# Reading an antibody interface on ribosomal protein L23a

Target, ribosomal protein L23a: MKKIEDNNTLVFIVDVKANKHQIKQTVKKLYDIDVAKVNTLIRPDGEKKAYVQLAPDYDALDVANKIGII

Starting antibody Fv: VH: QVQLVQSGGEVKKPGASVKVSCKASGYDLLDYITSWVRQAPGQGLEWMGWILALFRKTNYEQKFQGRVTMTTDTSTGTAYMELRSLTSDDTAVYYCARSDPMFTIGNLLTYMDVWGQGTTVTVSS VL: DIQLTQSPDSLAVSLGERATINCKSSQSLFLSSRNRNYLAWYQQKPGQPPKLLIYWASTRASGVPDRFSGSGSGTDFTLTISSLQAEDVAVYYCQQYLSSPPTFGGGTKVDIK

Modelled complex:
């Protein structure tokens, strides 16, 4: 899992059938955080990545450290 | 109606493997954690592990690490648990269960609100 | 691992009387940052899967009768059946979900006297 700090964004590998709404809701539930927006892309190898931008009152680095994804 | 329906009971020899299926109806597996719990005859409940299909992530109890594989087929809404290298100590009823990811902490543990009917696995020599 | 000790192992109670089941944890299950106790109770009738009764120590699951209540905090928890009914004959388990691996109590069998 890779974090992108410039946009307050966490990066997840997700199931290809997952839609943005499911990703947003599940991340909010799992980590008790607010999500500003979700973008997804499918890599050439078939893996889907989700870019989850946190709301301004949450810091992606702090959240990543707290939940152990770094 | 939310339910989990498991595959039928099996009789196995020591050293064999078993793969139990768990079909989810009335909800999307991607939205929940699926846990596996077993119960030996006349005994209590033993957690085996969970799978979070959305993030393709698993967590196995240490005693099963290396012997268990938990997977999902999200197109059919089915979770699977495979236990390898069976011994008579693995004779039990195996349950799948749904867990709401709400209010978990970094360990992603929670309670189990919906249970499958159970699959009896008998390992005899 | 967090051990859960249930008492008594078995209990016989007359119809309409109160049944009390205790669960003691080797470590506190209260997390101050969430203000929650990470404890659940399950009912398992003969030949059936477990059924969730109580979560967060005291929250009743949907469809569970009012006669079931959970209480306690920290290391000591109680499941109370205020007026035992015939359909309440079962084994009851507590479960912690604060620390991995999640663990269950050994169970308490409730019978009618």
């Amino acid at each position: 899992m890779k974090k992108i700090e410039d946009n307050n964004t966490l990066v997840f590998i997700v199931d290809v059938k997952a839609n943005k709404h499911q990703i947003k809701q599940t991340v909010k539930k799992l980590y008790d955080i607010d999500v500003a927006k979700v973008n997804t892309l499918i890599r050439p190898d078939g893996e889907k990545k989700a870019y989850v931008q946190l709301a301004p009152d949450y810091d992606a680095l702090d959240v990543a450290n707290k939940i152990g994804i770094i | 109606q939310v339910q989990l329906v498991q595959s039928g009971g099996e009789v196995k020899k020591p050293g064999a493997s078993v793969k139990v299926s768990c079909k989810a109806s009335g909800y999307d597996l991607l939205d929940y954690i699926t846990s596996w719990v077993r119960q030996a005859p006349g005994q209590g409940l033993e957690w085996m592990g969970w799978i979070l299909a959305l993030f393709r992530k698993t967590n196995y109890e240490q005693k099963f690490q290396g012997r268990v594989t938990m997977t999902t087929d999200t197109s059919t809404g089915t979770a699977y648990m495979e236990l390898r290298s069976l011994t008579s100590d693995d004779t039990a009823v195996y349950y799948c269960a749904r867990s709401d990811p709400m209010f978990t902490i970094g360990n992603l543990l929670t309670y189990m609100d919906v249970w499958g009917q159970g699959t009896t696995v008998t390992v005899s020599s | 691992d967090i051990q859960l000790t249930q008492s008594p192992d078995s209990l016989a109670v007359s119809l309409g009387e109160r049944a009390t089941i205790n669960c003691k944890s080797s470590q506190s299950l209260f997390l101050s940052s969430r203000n929650r106790n990470y404890l659940a109770w399950y009912q398992q009738k003969p030949g059936q899967p477990p059924k969730l009764l109580i979560y967060w120590a005291s929250t009743r699951a949907s469809g569970v009768p009012d006669r079931f209540s959970g209480s306690g905090s920290g290391t000591d928890f109680t499941l109370t059946i205020s007026s035992l009914q015939a359909e309440d004959v079962a084994v009851y388990y507590c479960q912690q979900y604060l620390s991995s691996p999640p663990t269950f109590g050994g169970g308490t069998k409730v019978d009618i006297k």

The site combines a helical stretch (Q22, I23, T26, V27, K29, L30, Y31), strand residues (F12, I13, V14, E47) and a loop (D15, K17, A18). Antibody residues carry HC or LC, for heavy or light chain, and are numbered sequentially along each chain; unprefixed residues are the target's.

Every structure and binding outcome here is computed, not measured. Each round modifies the incumbent, the best design so far.

## Round 1

Status of HC L30R + HC T104V + LC Y38A: predicted affinity falls far below the starting design's. HC L30 originally rests against D15, K17, A18 and Q22, while HC T104 hydrogen-bonds to the backbone of target L30. Arginine adds charge beside K17 and valine lacks a hydroxyl, so either could hurt, but the variant has no reliable pose to inspect.

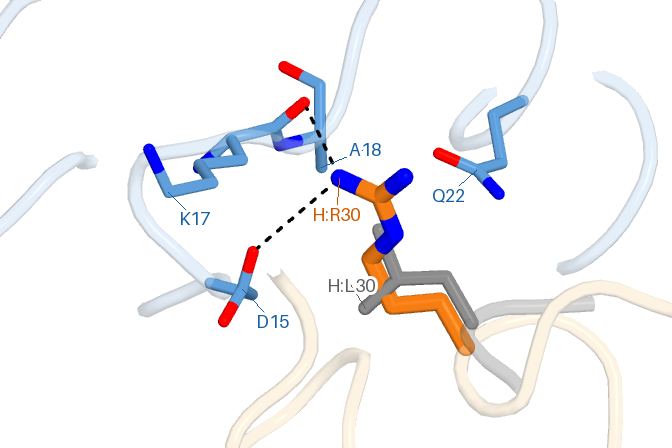
HC L30R beside D15, K17, A18 and Q22, with the old side chain gray, the new one orange and target residues blue. These views use one predicted model apiece and draw its polar contacts as dashes; the description keeps to bonds found in a majority of the models.

## Round 2

Given HC D28S + HC I33A + HC M102I, the variant is expected to bind less well than the incumbent. Serine keeps the hydrogen bond to Q22, HC 33 has no stable target contact either way, and HC 102 still only grazes K29. These contacts leave the loss unexplained.

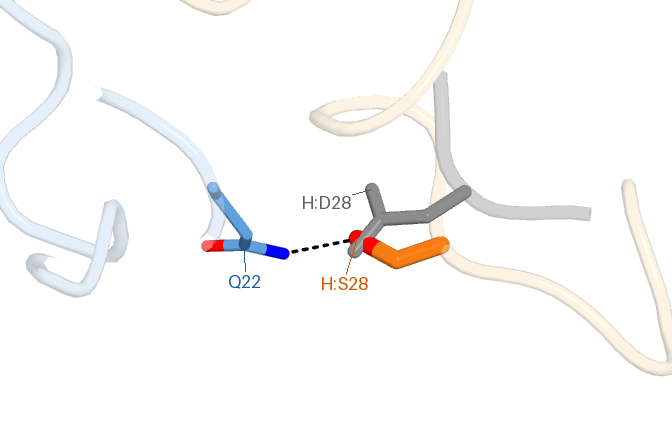
HC D28S beside Q22.

## Round 3

For HC L54I + HC F103G, the computed outcome is positive for binding. Isoleucine preserves the backbone hydrogen bond with D15 and the packing against A18, I23 and T26, and adds Q22. Glycine gives up a backbone bond with K29, while HC F55 gains contact with T26. Closer packing along the helix may outweigh the lost bond. Both substitutions carry forward.

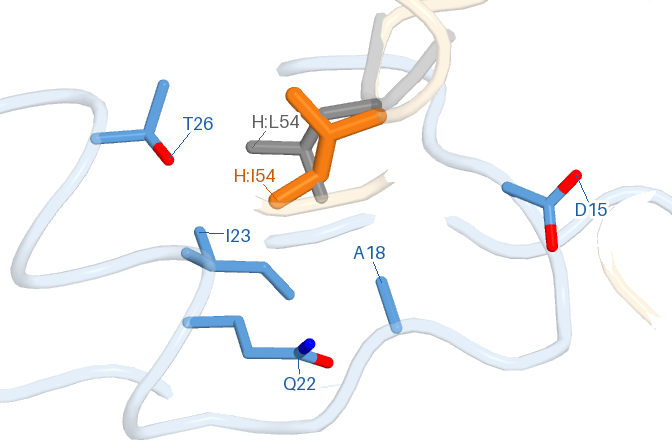
HC L54I among D15, A18, Q22, I23 and T26.

## Round 4

The predicted outcome of HC F55L + HC P101F + LC R34S is a gain in binding. Leucine keeps F12 and T26 but releases V14 and target L30. At HC 101, proline's contact with target L30 expands to a phenylalanine covering T26 and K29 too, plausibly burying more of the helix.

HC L52 now meets target L30, and HC G103 restores the backbone bond with K29. LC S34 loses a marginal contact with D32. This variant becomes the incumbent.

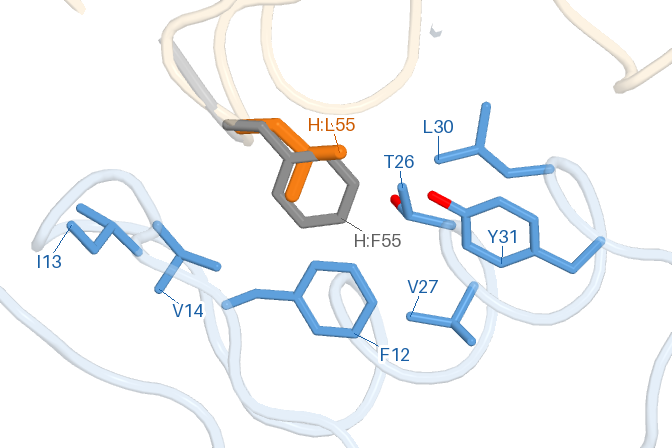
HC F55L near F12, V14, T26 and target L30.

## Round 5

Status of HC L55F + HC L109Q: predicted affinity is essentially retained. Phenylalanine recovers V14 and target L30, while HC 109 makes no lasting contact. More contacts need not mean a better design, and the incumbent stays.

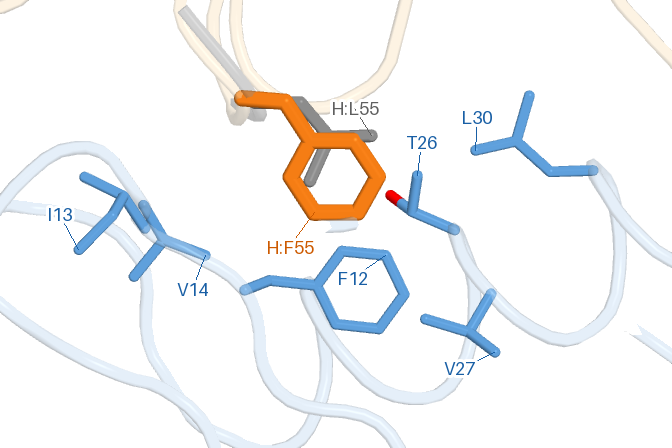
HC L55F near F12, V14, T26 and target L30.

## Round 6

Given HC L30S + HC I54L + HC L55Y, expected binding falls far short of the incumbent's. No dependable pose emerges. Leucine was accommodated at HC 54 earlier, so suspicion falls on serine shrinking the contact with the target loop, or tyrosine bringing a hydroxyl toward the nonpolar surface around F12.

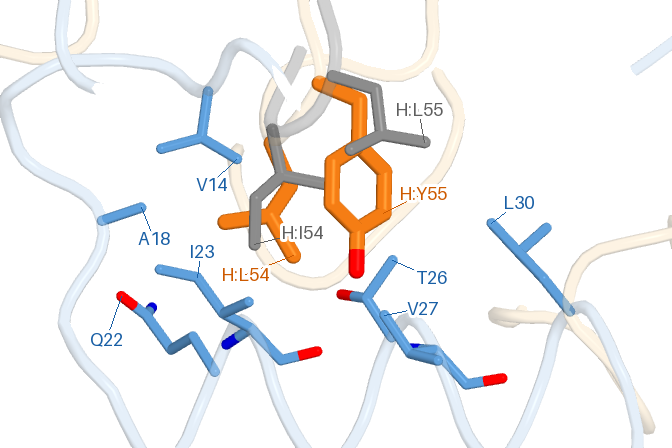
HC I54L + HC L55Y overlaid on the earlier pose, near V14, I23, T26 and target L30.

## Round 7

For HC D31E + HC F101P, the computed outcome is negative for binding. Glutamate keeps the hydrogen bond to Q22 and adds packing there, as HC L30 loses it. Proline only brushes T26, K29 and target L30, which phenylalanine covered. That lost coverage is the likelier cause.

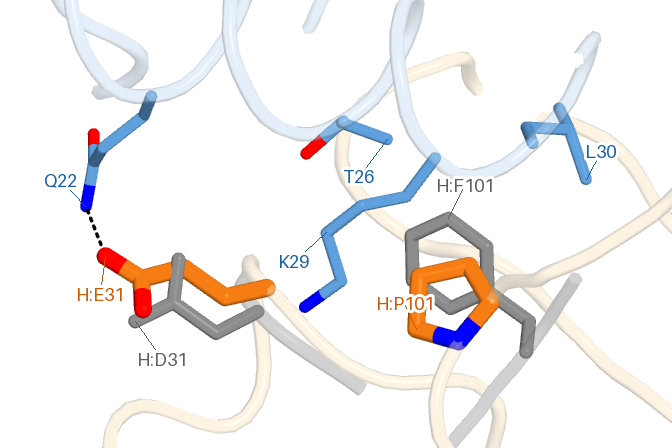
HC F101P + HC D31E beside Q22, T26, K29 and target L30.

## Round 8

The predicted outcome of HC L30T + HC G106I is a large loss of binding, with no trustworthy pose. Threonine is shorter and more polar than the leucine lying against the target loop. HC G106 has no steady target contact, but replacing a flexible glycine could also distort CDR-H3.

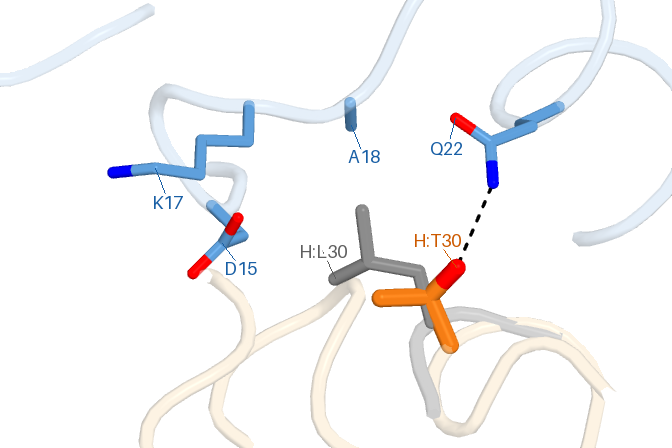
HC L30T beside D15, K17, A18 and Q22.

## Round 9

Status of HC F101P + HC G103L: predicted affinity is sharply diminished. Proline again surrenders the helix packing, and leucine loses the backbone bond with K29. A new contact between HC R56 and I13 does not compensate. The drop exceeds that of round 7, suggesting an added cost from HC G103L.

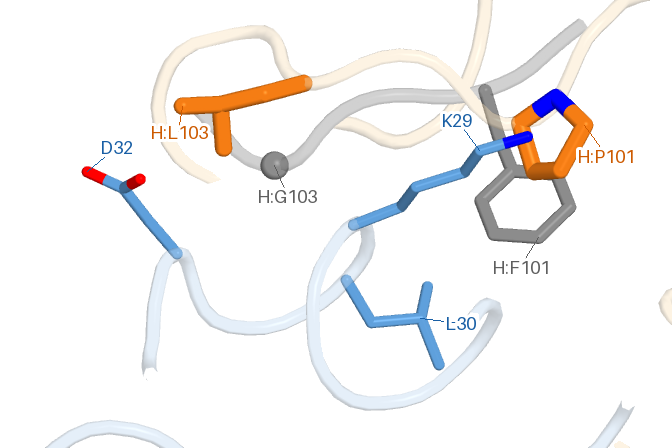
HC G103L + HC F101P near K29, D32 and target L30, with the old binder overlaid on the new pose.

## Round 10

Given HC A53D + HC I54M + HC L55I, the variant is expected to bind far less well. Aspartate replaces a barely contacting alanine and puts negative charge against D15, a likely repulsion. Methionine preserves the HC 54 contacts, but HC I55 no longer packs against F12 or T26. HC R56 gains I13 and V14, while HC T74 loses its hydrogen bond and packing with D15, and HC L30 loses Q22.

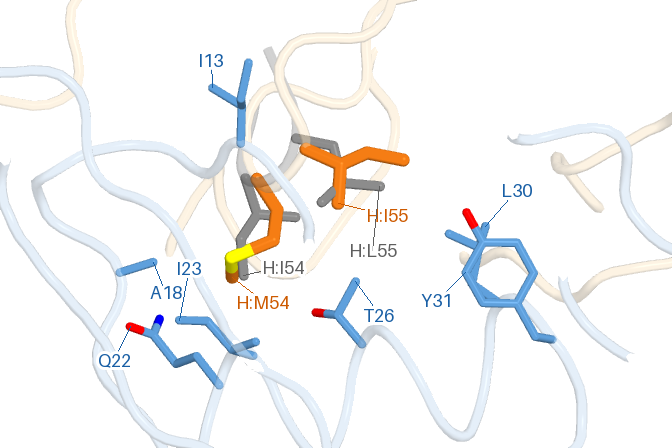
HC I54M + HC L55I near I13, A18, Q22, I23 and T26.

## Round 11

For HC L52Y + HC R56T + HC D100E, the computed outcome is strongly negative for binding. Tyrosine shifts the HC 52 contact from target L30 to T26, and threonine still meets D15. Glutamate loses the salt bridge to K29 despite keeping the charge, suggesting that reach matters. Three other contacts disappear: HC L55 with F12, HC F101 with T26, and HC G103's bond with K29.

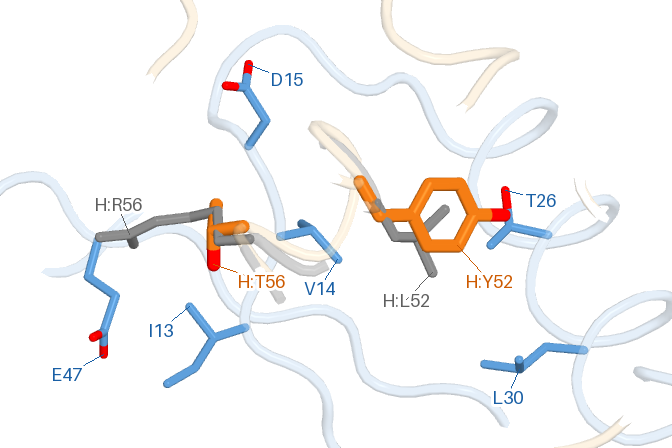
HC R56T + HC L52Y near D15, T26 and target L30.

## Round 12

The predicted outcome of HC I54T + HC L55Y + HC R56N is a severe loss of binding. The variant cannot be placed reliably. Two nonpolar side chains that covered I23, T26 and F12 acquire hydroxyls, and the arginine beside D15 loses its charge. Any of these could contribute.

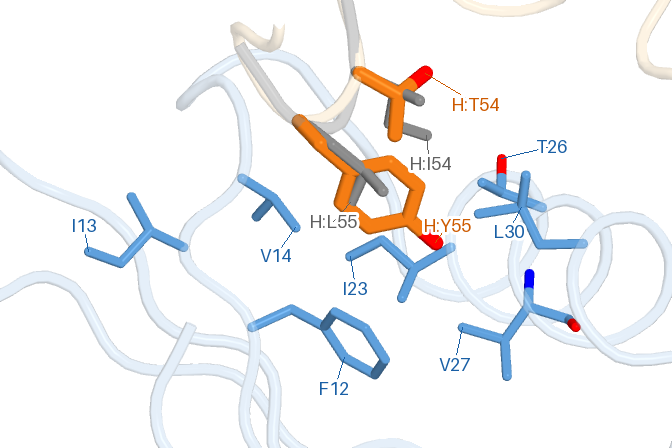
HC I54T + HC L55Y overlaid on the earlier pose, near F12, I23 and T26.

## Round 13

Status of HC I54D + HC F101Y: predicted affinity drops steeply, and the pose is uncertain. Aspartate would place a charge where isoleucine meets A18 and I23, close to acidic D15. That seems more disruptive than adding a hydroxyl to the ring over the helix, though neither is tested alone.

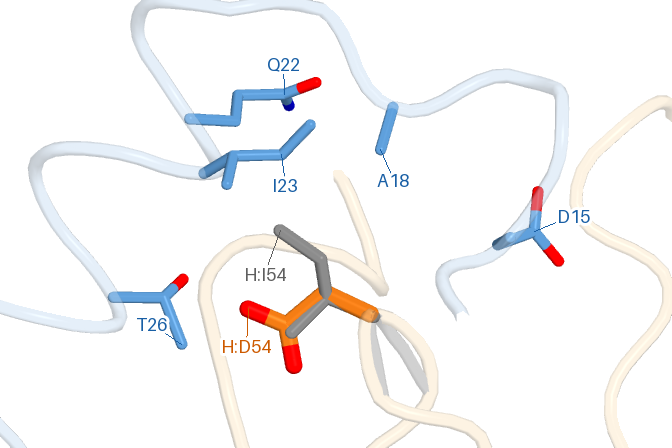
HC I54D overlaid on the earlier pose, among D15, A18, Q22, I23 and T26.

## Round 14

Given HC L55M + HC K57L + HC L108K, the variant is expected to surpass the incumbent in binding. Flexible methionine keeps F12 and T26 and also reaches V27. HC 57, previously without stable contact, now skims Y31 and target L30, and HC K108 retains the packing against target L30.

HC R56 gains I13 and V14, while HC L30 loses Q22. Broader nonpolar coverage may explain the gain, and all three substitutions carry forward.

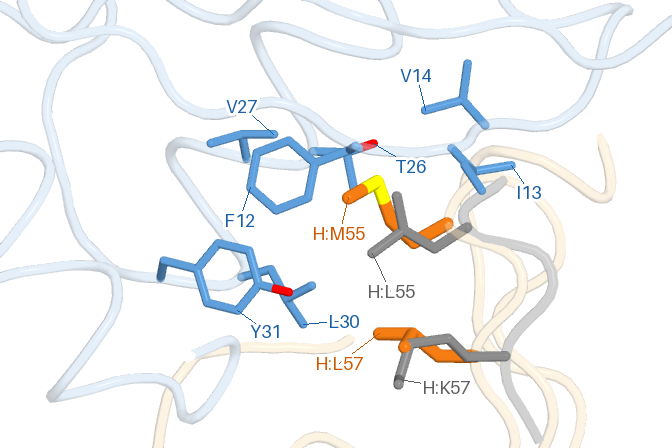
HC L55M + HC K57L near F12, T26, V27, Y31 and target L30.

## Round 15

For HC F101Y + HC G103R + HC K108L, the computed outcome is negative for binding. Tyrosine adds hydrogen bonds with T26 and K29 but stops packing against target L30, which HC R103 and HC L108 both touch. The HC 103 backbone bond with K29 disappears, HC M55 loses V27, and HC L30 regains Q22. The new hydrogen bonds apparently do not repay the losses.

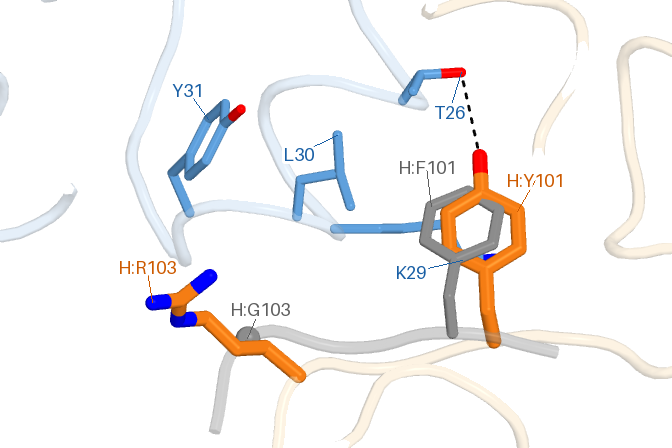
HC F101Y + HC G103R beside T26, K29, Y31 and target L30.

## Round 16

The predicted outcome of HC L57I + HC D100P + HC M102R is a large loss of binding. HC 57 remains peripheral. Proline removes the salt bridge to K29, and arginine replaces a lightly touching methionine near that same lysine. Trading attraction for possible repulsion is a plausible cause.

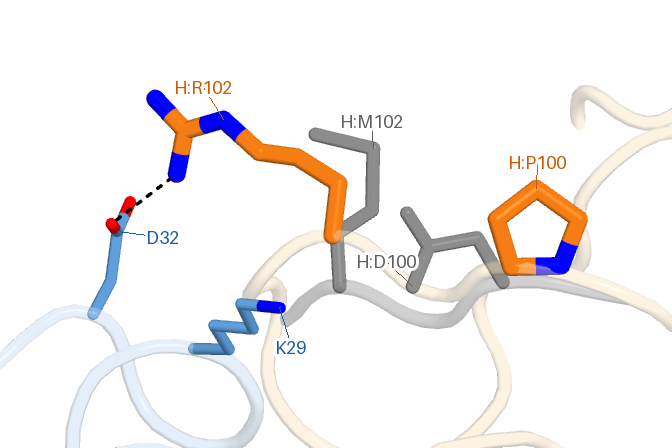
HC M102R + HC D100P near K29 and D32.

## Round 17

Status of HC D28E + HC I54S: predicted affinity is diminished. Glutamate loses the hydrogen bond to Q22. Serine keeps the backbone bond with D15 but none of isoleucine's packing, suggesting that the side chain has value beyond that bond. HC L30 also loses A18, while HC R56 picks up D15.

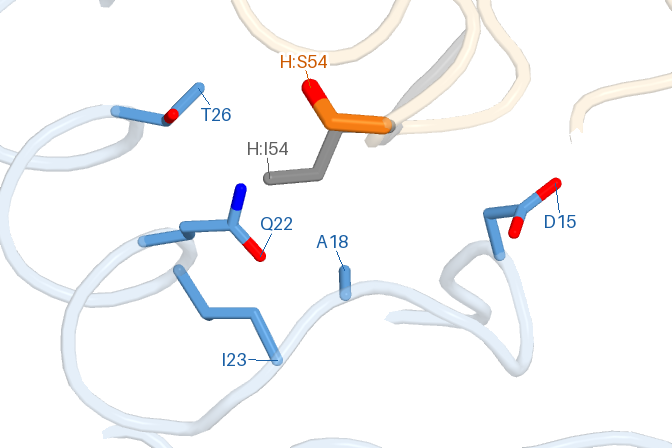
HC I54S among D15, A18, Q22, I23 and T26.

## Round 18

Given HC L30E + HC L52M, expected binding falls far below the incumbent's. Methionine still packs against target L30. Glutamate abandons leucine's packing on D15, K17 and A18, only grazing K17 and Q22, and HC I54 loses I23. A charge seems a poor replacement for nonpolar contact here, even with a lysine nearby.

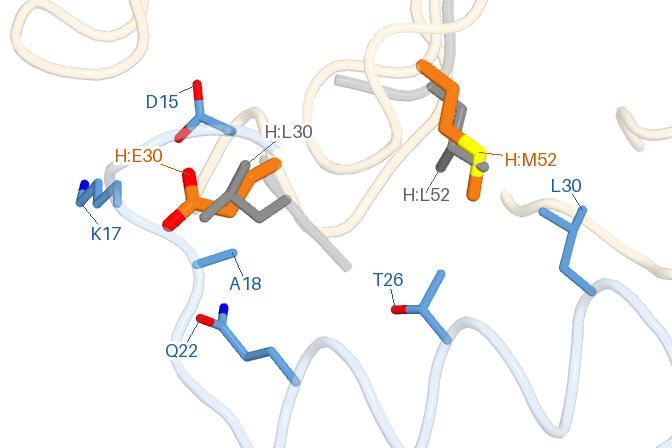
HC L30E + HC L52M near D15, K17, A18, Q22, T26 and target L30.

## The final design

The best design comes from round 14: VH: QVQLVQSGGEVKKPGASVKVSCKASGYDLLDYITSWVRQAPGQGLEWMGWILAIMRLTNYEQKFQGRVTMTTDTSTGTAYMELRSLTSDDTAVYYCARSDFMGTIGNKLTYMDVWGQGTTVTVSS VL: DIQLTQSPDSLAVSLGERATINCKSSQSLFLSSSNRNYLAWYQQKPGQPPKLLIYWASTRASGVPDRFSGSGSGTDFTLTISSLQAEDVAVYYCQQYLSSPPTFGGGTKVDIK

It differs from the start by HC L54I + HC F55M + HC K57L + HC P101F + HC F103G + HC L108K + LC R34S. It is predicted to bind far better, with a confidently modelled interface that includes a salt bridge between HC R56 and E47.

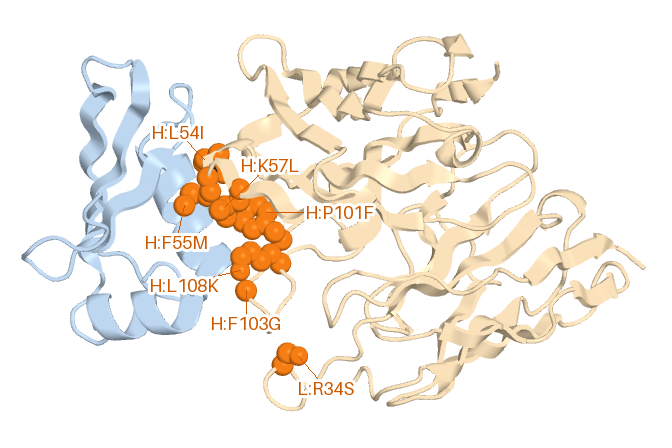
The final complex, with the target pale blue, the binder pale orange and side chains changed from the start as orange spheres.

## What this target wants

The predictions favor nonpolar coverage by the heavy chain: leucine at HC 30 against the target loop, isoleucine at HC 54 against A18 and the helix, methionine at HC 55 across F12, T26 and V27, and phenylalanine at HC 101 over T26, K29 and target L30.

Polar contacts frame this core. HC D28 and HC D31 hydrogen-bond to Q22, HC T74 and the HC 54 backbone engage D15, and HC R56 pairs with E47. HC D100 and the backbone of HC G103 hold K29.

The predictions disfavor polar replacements at HC 30 and HC 54, tyrosine at HC 55, proline at HC 101, new acidic groups beside D15, and loss of the K29 salt bridge. Because every substitution is tested alongside others, these preferences remain inferences.